Biochemist: The target is the archaeal addiction module toxin RelE: MSWSVELTERAFRDLGSLDPVVGRRVVAKLEEAAGNPSRFFARLVGSDEFRMRVGDYRVLAILAHEMKVIVVARIEHRSRVYARR

The starting binder is an antibody Fv: VH: QVHLVQSGSELKKPGASVKVSCKASGYTFTDHSIKWVRQAPGQGLEWMGWINTDTGKPAYAQGFTGRFVFSLDTSVDTAFLEISSLKTEDTGIYYCATDDTSSSDEYLLPVLGLQVWGRGTLVTVSS VL: QSVLTQPPSASGTPGQSVNISCSGSSSNIDRSPVYWYQQLPGTAPKLLIYRNNVRPSGVPDRFSGSKSDTSASLAISGLRSEDEADYYCATLDLKRGAILFGGGTKLTVL

Here is the predicted structure of the unmutated complex.
Amino acid sequence: MSWSVELTERAFRDLGSLDPVVGRRVVAKLEEAAGNPSRFFARLVGSDEFRMRVGDYRVLAILAHEMKVIVVARIEHRSRVYARR
Amino acid sequence: QVHLVQSGSELKKPGASVKVSCKASGYTFTDHSIKWVRQAPGQGLEWMGWINTDTGKPAYAQGFTGRFVFSLDTSVDTAFLEISSLKTEDTGIYYCATDDTSSSDEYLLPVLGLQVWGRGTLVTVSS
Amino acid sequence: QSVLTQPPSASGTPGQSVNISCSGSSSNIDRSPVYWYQQLPGTAPKLLIYRNNVRPSGVPDRFSGSKSDTSASLAISGLRSEDEADYYCATLDLKRGAILFGGGTKLTVL
Repeated sequence: MSWSVELTERAFRDLGSLDPVVGRRVVAKLEEAAGNPSRFFARLVGSDEFRMRVGDYRVLAILAHEMKVIVVARIEHRSRVYARR
Repeated sequence: QVHLVQSGSELKKPGASVKVSCKASGYTFTDHSIKWVRQAPGQGLEWMGWINTDTGKPAYAQGFTGRFVFSLDTSVDTAFLEISSLKTEDTGIYYCATDDTSSSDEYLLPVLGLQVWGRGTLVTVSS
Repeated sequence: QSVLTQPPSASGTPGQSVNISCSGSSSNIDRSPVYWYQQLPGTAPKLLIYRNNVRPSGVPDRFSGSKSDTSASLAISGLRSEDEADYYCATLDLKRGAILFGGGTKLTVL
């Protein structure tokens, strides 16, 4: 069964602030990932968070396996590492 | 002990303005956004948007990007909804709500998980 | 179009069971978890079910949720007169970036 995609407040705001073309690509990639999240999301070292790349952006999420929910925490540009957020 | 206390009902004429307050208590106000939901008489629930209580940045649903303004006074843990140029179709009950204030993982709380609600403020717009 | 459709009314007798449906589409219910809200007459809504089938603290286990494909269902067993209320489903339409409420179902307990 396909996973559900849930947005946090931060992720919902991030998605709405993207250029529309980028936003549609992020949504399409999330829908594809919902079929098999482990093929698209990689766990971040030392964290319970997972990352999926979409062009110059990354989607950060928690994979709630028992409920089969991708909990999208934020959508960030792949900039150089900064102490921000 | 967690409460959202809303201001009392308002009777206004078309063209006037109204400001509804929503005072929070029992939790850290800036940790949880305030969401606004409208219910017209005899109608269902309608999502209006929310305001980030840490940054003060509002987000409005489609249809609420004009005459509706969300604001805060964090010195008294209060959120506000202001409606300008009131129309008769603005008549309804306006609710404020927030998420699970007991969660330590607030950054993972879903936008639709509204566990705490105010009692609502009836705004009647009538000529 | 991404409108959540609920029957406008439902009824049951005390002690029996009722199901309230919520029909959506592949862009909303199929993709995103369903939430249910109960609104007793003259009161604010109350979160009844989140993430398809999870009950918040204080919600009795006679309330349950389920989801299959583009439909969701709220089941209420052991009906009581105090269950007489309006019930709303809600979900995210991921493609539109929109939060949707169903039109609501008025439950009468006869």

Where does it sit?

Structural biologist: Along RelE's strand from Ser4 to Leu7, and against the helical residues Glu9, Phe12, Arg13, Val27 and Glu31. All structures and outcomes here are computed predictions, untested by experiment. Numbering is sequential along each chain; antibody residues carry VH or VL, and unlabelled residues are RelE's.

Biochemist: Does the first trial, VL R31F/R51V, leave affinity intact?

Structural biologist: Yes, predicted affinity is about the same, so the start remains our baseline. VL Phe31 keeps the arginine's backbone hydrogen bond to Val5 and contact with Glu31, and adds Ala34. VL Val51 gives up a salt bridge to Glu6, though VL Tyr35 now packs there. Gains may offset losses.

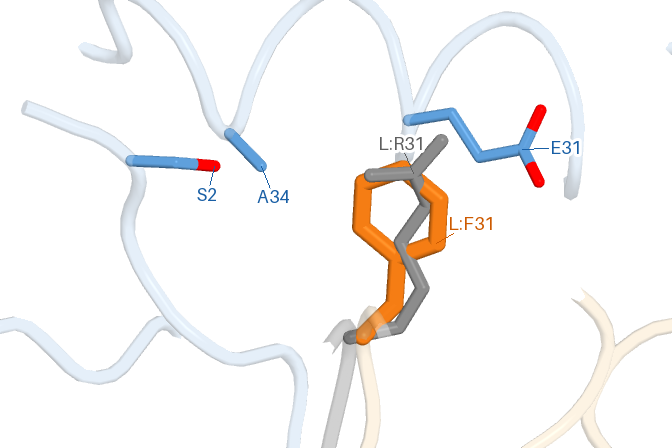
VL R31F near Glu31 and Ala34, with the old side chain gray, the new orange and target residues blue. Each close-up shows one of several predicted models, with close polar atoms joined by dashes; the text counts only contacts that most of the models share.

Biochemist: Which way does affinity move with VH S33H/L109S plus VL S32Y?

Structural biologist: Sharply downward, in the prediction. Originally, VH Ser33 hydrogen-bonds to Glu9, VL Ser32 bonds to the Val5 backbone, and VH Leu109 grazes Thr8 and Glu9. Rings may not fit where those serines sit, but the variant has no reliable modelled placement, so the cause is uncertain.

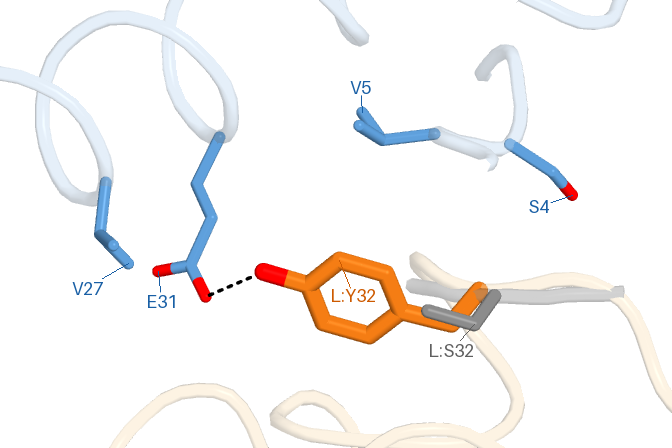
VL S32Y with Ser4, Val5, Val27 and Glu31.

Biochemist: My colleague thinks VH E106P/Y107E/L109Q binds more poorly than the baseline. Is that true?

Structural biologist: No, it is predicted to bind more strongly and becomes the baseline. These CDR-H3 positions previously made little contact. Now VH Glu107 forms a salt bridge with Arg10, VH Gln109 pairs backbones with Glu9, and VH Pro106 brushes Glu9. The new polar bonds plausibly outweigh losing VH Trp50's contacts with Glu9 and VH Lys57's bond to Arg13.

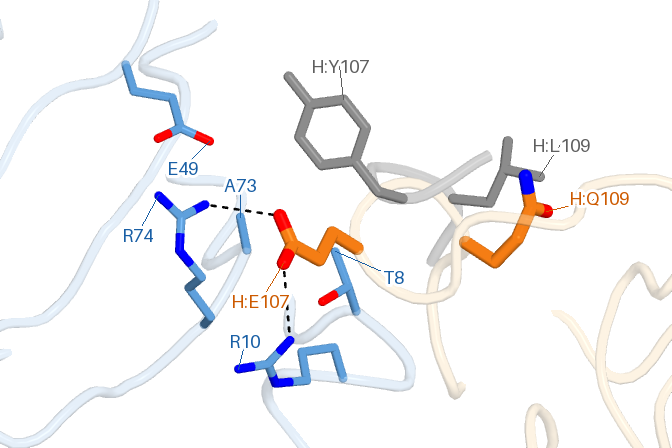
VH Y107E/L109Q with Thr8, Arg10 and Glu49.

Biochemist: Does affinity survive VL K95R?

Structural biologist: Predicted affinity actually rises, and the mutation is kept. The lysine only skims Val27 and Glu31, whereas VL Arg95 lies against Glu31 and forms a salt bridge. Arginine's longer reach and broad charged tip probably suit that carboxylate. VH Trp50 also regains its packing against Glu9.

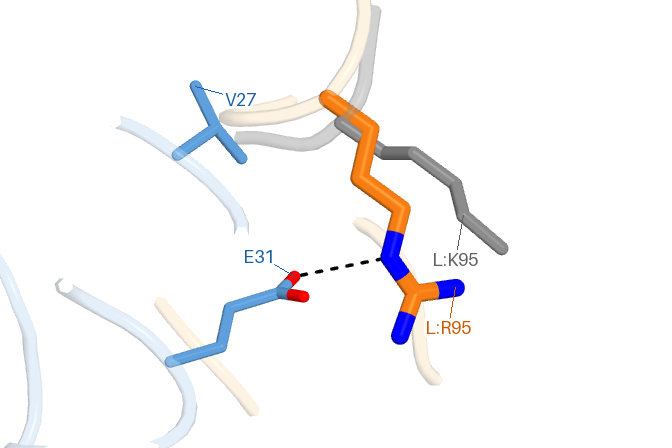
VL K95R with Val27 and Glu31.

Biochemist: Where does VH K57E plus VL G97N take affinity?

Structural biologist: Upward in the model, and both carry forward. VH Lys57 has no steady partner in the baseline, but glutamate complements Arg13 with a salt bridge. VL Asn97 hydrogen-bonds to the Phe12 backbone and contacts Phe12 and Leu15, where glycine offered almost nothing. Nearby contacts with Glu9 and Arg13 also rearrange, and neither mutation can take sole credit.

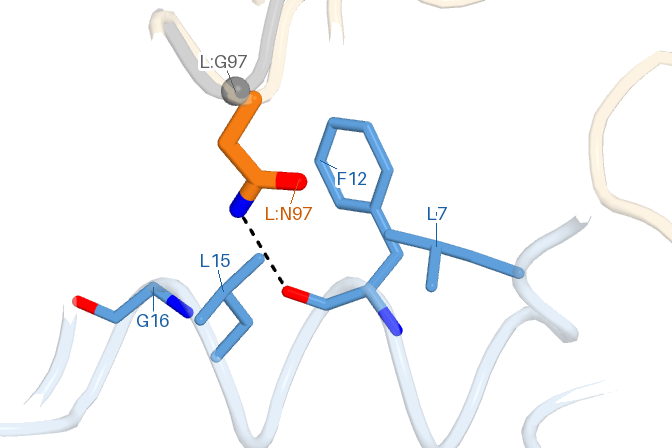
VL G97N with Phe12 and Leu15.

Biochemist: My colleague expects weaker binding from VL D30G/R31A/P33I. Do you agree?

Structural biologist: No, computed binding is stronger, making this the baseline. VL Ile33 keeps proline's contacts with Ser4 and Glu6, reaches Val69, and adds a backbone hydrogen bond with Val5. Proline lacks an amide hydrogen, so replacing it may improve pairing with the strand. VL Ala31 loses Glu31 but retains its own bond to Val5, while VL position 30 has no steady contact either way.

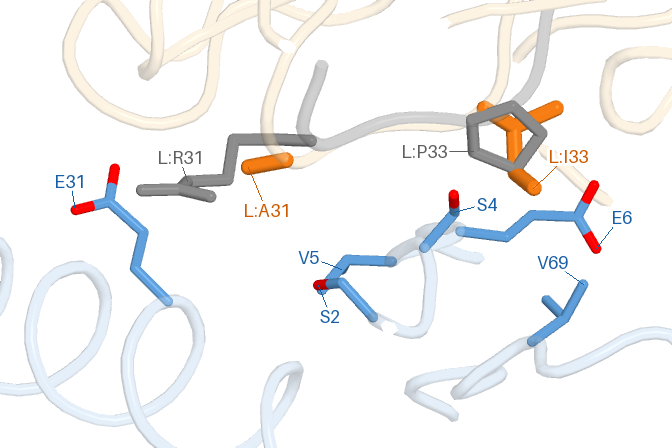
VL R31A/P33I with Ser4, Val5, Glu6, Glu31 and Val69.

Biochemist: Is affinity preserved with VL A31V/R51Q/L94T?

Structural biologist: No, predicted affinity drops steeply. VL Gln51 reduces the Glu6 salt bridge to a hydrogen bond and loses Met67. VL Leu94 covers Val5, Leu7 and Val27, but the smaller, polar threonine holds only Val27. VL Asn97 also loses its Phe12 bond and Leu15 contact. Extra packing by VL Val31 apparently cannot compensate.

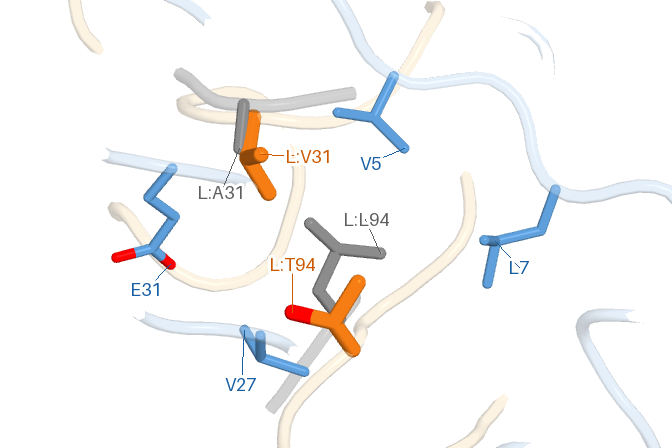
VL A31V/L94T with Val5, Leu7, Val27 and Glu31.

Biochemist: Which direction does it go with VH L108M plus VL L94F?

Structural biologist: Downward, by prediction. VH Met108 adds Thr8 and Val71 to its Ala73 contact, and VL Phe94 meets the same residues as leucine. VL Asn97 loses its bond to Phe12, perhaps because the ring crowds the loop, but the contacts don't clearly explain the decline.

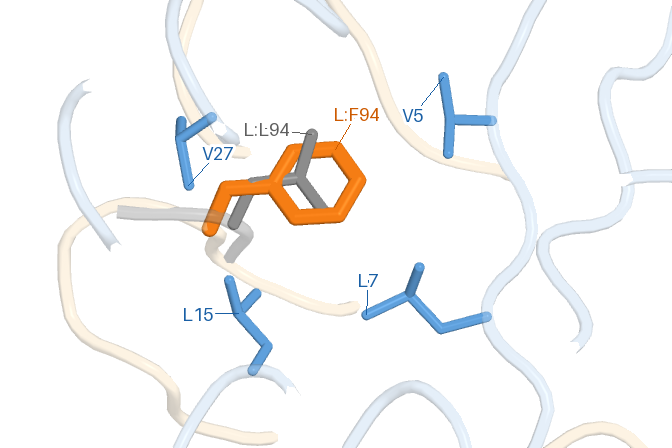
VL L94F with Val5, Leu7, Leu15 and Val27.

Biochemist: Is VL I33N a poorer binder, as my colleague suspects?

Structural biologist: No, modelled binding is comparable, and the baseline stays. Asparagine gives up Val69 and the backbone bond with Val5 but hydrogen-bonds to Ser4 and Glu6. Elsewhere, VL Asn52 loses its bond to Ser4 and VH Trp50 gains one to Glu9. Polar contacts seem able to substitute here.

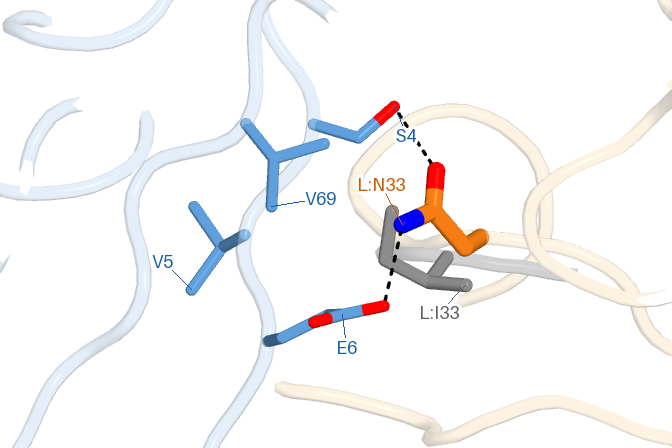
VL I33N with Ser4, Val5, Glu6 and Val69.

Biochemist: Does VL L94M leave affinity intact?

Structural biologist: Yes, predicted affinity holds, though leucine is retained. Methionine keeps Val5 and Val27 and trades Leu7 for Leu30, so a flexible hydrophobic chain seems acceptable. VL Asn97 again loses its Phe12 bond, along with Leu15, suggesting that this loss alone doesn't explain the earlier declines.

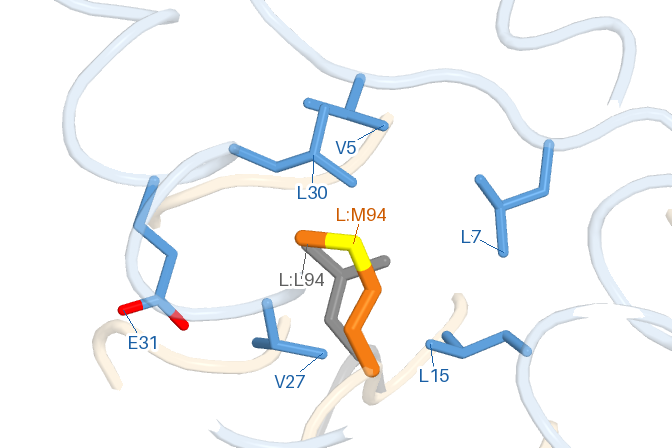
VL L94M with Val5, Leu7, Val27 and Leu30.

Biochemist: How does affinity move with VL L92M/L94V?

Structural biologist: It stays roughly put in the model, as does the baseline. VL Met92 covers Leu7 and Phe12 as leucine does. VL Val94 keeps only Val27, and VH Val111 loses its backbone bond with Leu7. The contacts don't show why these losses are tolerated.

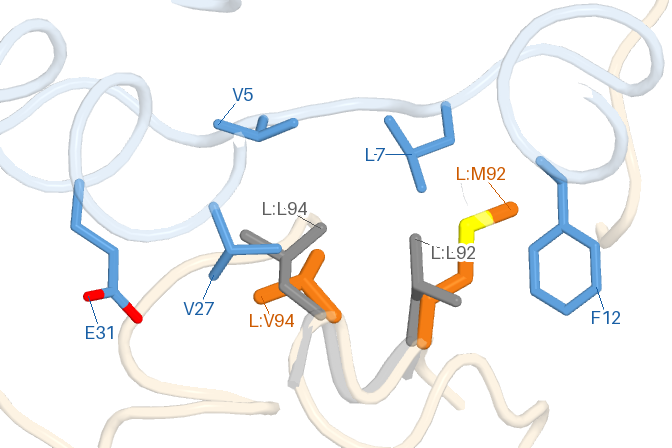
VL L92M/L94V with Val5, Leu7, Phe12 and Val27.

Biochemist: My colleague thinks VH V111Y plus VL S26T weakens binding. Your opinion?

Structural biologist: The prediction agrees, by a wide margin. VH Tyr111 still contacts Glu9 and Phe12 but loses valine's backbone bond with Leu7. VL Thr26, like serine, merely grazes Glu31. I suspect the ring fits poorly, since the previous trial loses that same bond without a clear penalty.

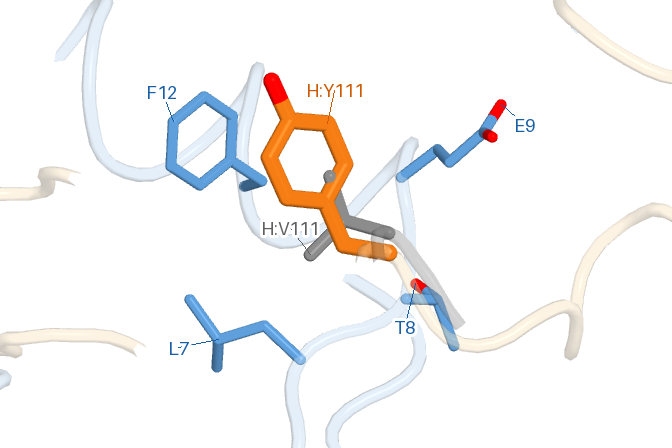
VH V111Y with Leu7, Glu9 and Phe12.

Biochemist: Does affinity hold with VH P110K?

Structural biologist: Yes, computed affinity is similar, and proline stays. Lysine rests against Glu6 just as proline does, without forming a salt bridge. A nearby opposite charge apparently isn't enough.

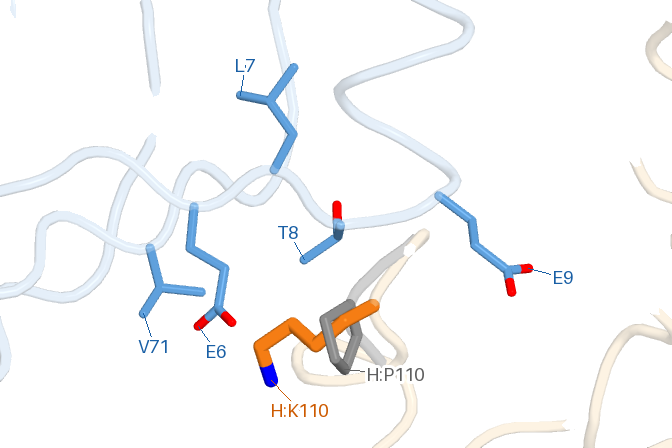
VH P110K with Glu6, Leu7 and Thr8.

Biochemist: Which way does VH A59L plus VL R51E/N52W shift it?

Structural biologist: Hardly at all in the prediction, so the baseline stands. VL Glu51 loses the Glu6 salt bridge, VL Trp52 loses the Ser4 hydrogen bond, and VL Ile33 loses its bond with Val5. Meanwhile VH Leu59 packs against Phe12, where alanine only brushed Arg13. That hydrophobic gain may compensate.

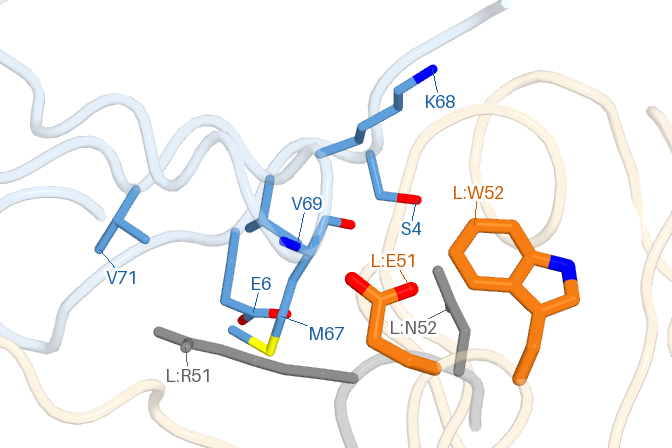
VL R51E/N52W with Ser4, Glu6, Met67 and Val69.

Biochemist: Does VL S27T/R51I/L94V bind more poorly, as my colleague believes?

Structural biologist: Yes, predicted binding is much weaker. VL Ile51 keeps Met67 but loses Glu6, VL Val94 loses Val5 and Leu7, and VL Thr27 remains peripheral near Glu31. Other trials tolerate losing VL Arg51 or shortening VL Leu94, but both that combine these changes fare badly. I infer that the interface can spare one of these grips, but not both.

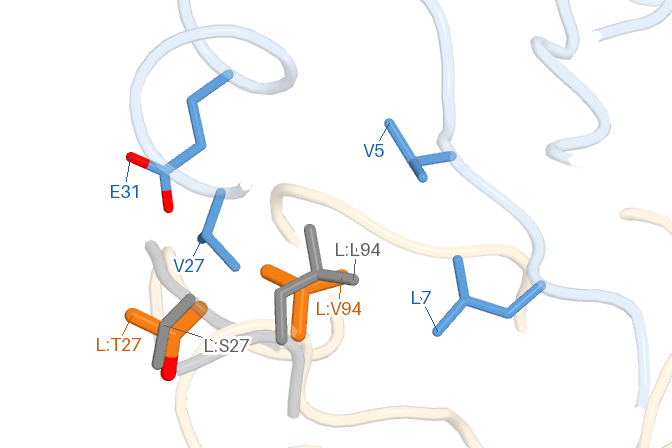
VL S27T/L94V with Val5, Leu7, Val27 and Glu31.

Biochemist: Which design is best overall?

Structural biologist: The one carrying VH K57E/E106P/Y107E/L109Q and VL D30G/R31A/P33I/K95R/G97N. It has a confidently modelled interface and is predicted to bind far better than the start: VH: QVHLVQSGSELKKPGASVKVSCKASGYTFTDHSIKWVRQAPGQGLEWMGWINTDTGEPAYAQGFTGRFVFSLDTSVDTAFLEISSLKTEDTGIYYCATDDTSSSDPELQPVLGLQVWGRGTLVTVSS VL: QSVLTQPPSASGTPGQSVNISCSGSSSNIGASIVYWYQQLPGTAPKLLIYRNNVRPSGVPDRFSGSKSDTSASLAISGLRSEDEADYYCATLDLRRNAILFGGGTKLTVL

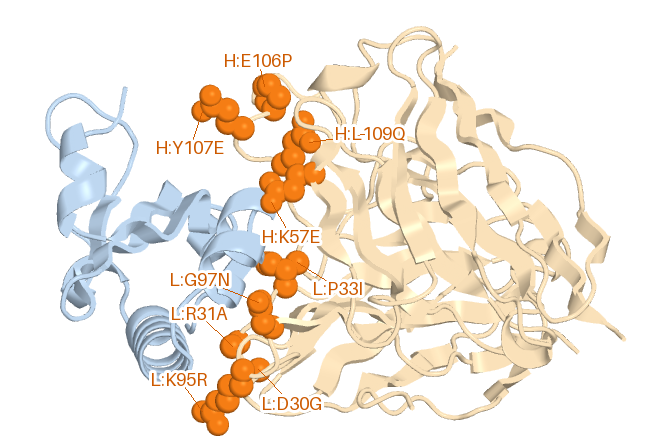
The final complex, with RelE pale blue, the antibody pale orange and side chains differing from the start as orange spheres.

Biochemist: So what does this target want from a binder?

Structural biologist: The predictions favor backbone pairing along its strand, with VL Ala31 and VL Ile33 meeting Val5 and a compact VH Val111 meeting Leu7. Asparagine also serves at VL position 33. Aliphatic side chains at VL positions 92, 94 and 99, together with VH Trp50, cover the hydrophobic patch of Val5, Leu7, Phe12 and Val27.

Around that patch, they favor complementary polar groups: VL Arg95 for Glu31, the only gain isolated to one mutation, then VH Glu57 for Arg13, VL Arg51 for Glu6, VL Asn97 for the Phe12 backbone, and VH Ser33 and VH Lys35 for Glu9. VH Glu107's bridge to Arg10 is less certain, being absent from the final model's contacts.

They argue against removing VL Arg51 while shortening VL Leu94. Aromatic replacements at VH positions 33 and 111 or VL positions 32 and 94 also look best avoided, although each appears only alongside other mutations.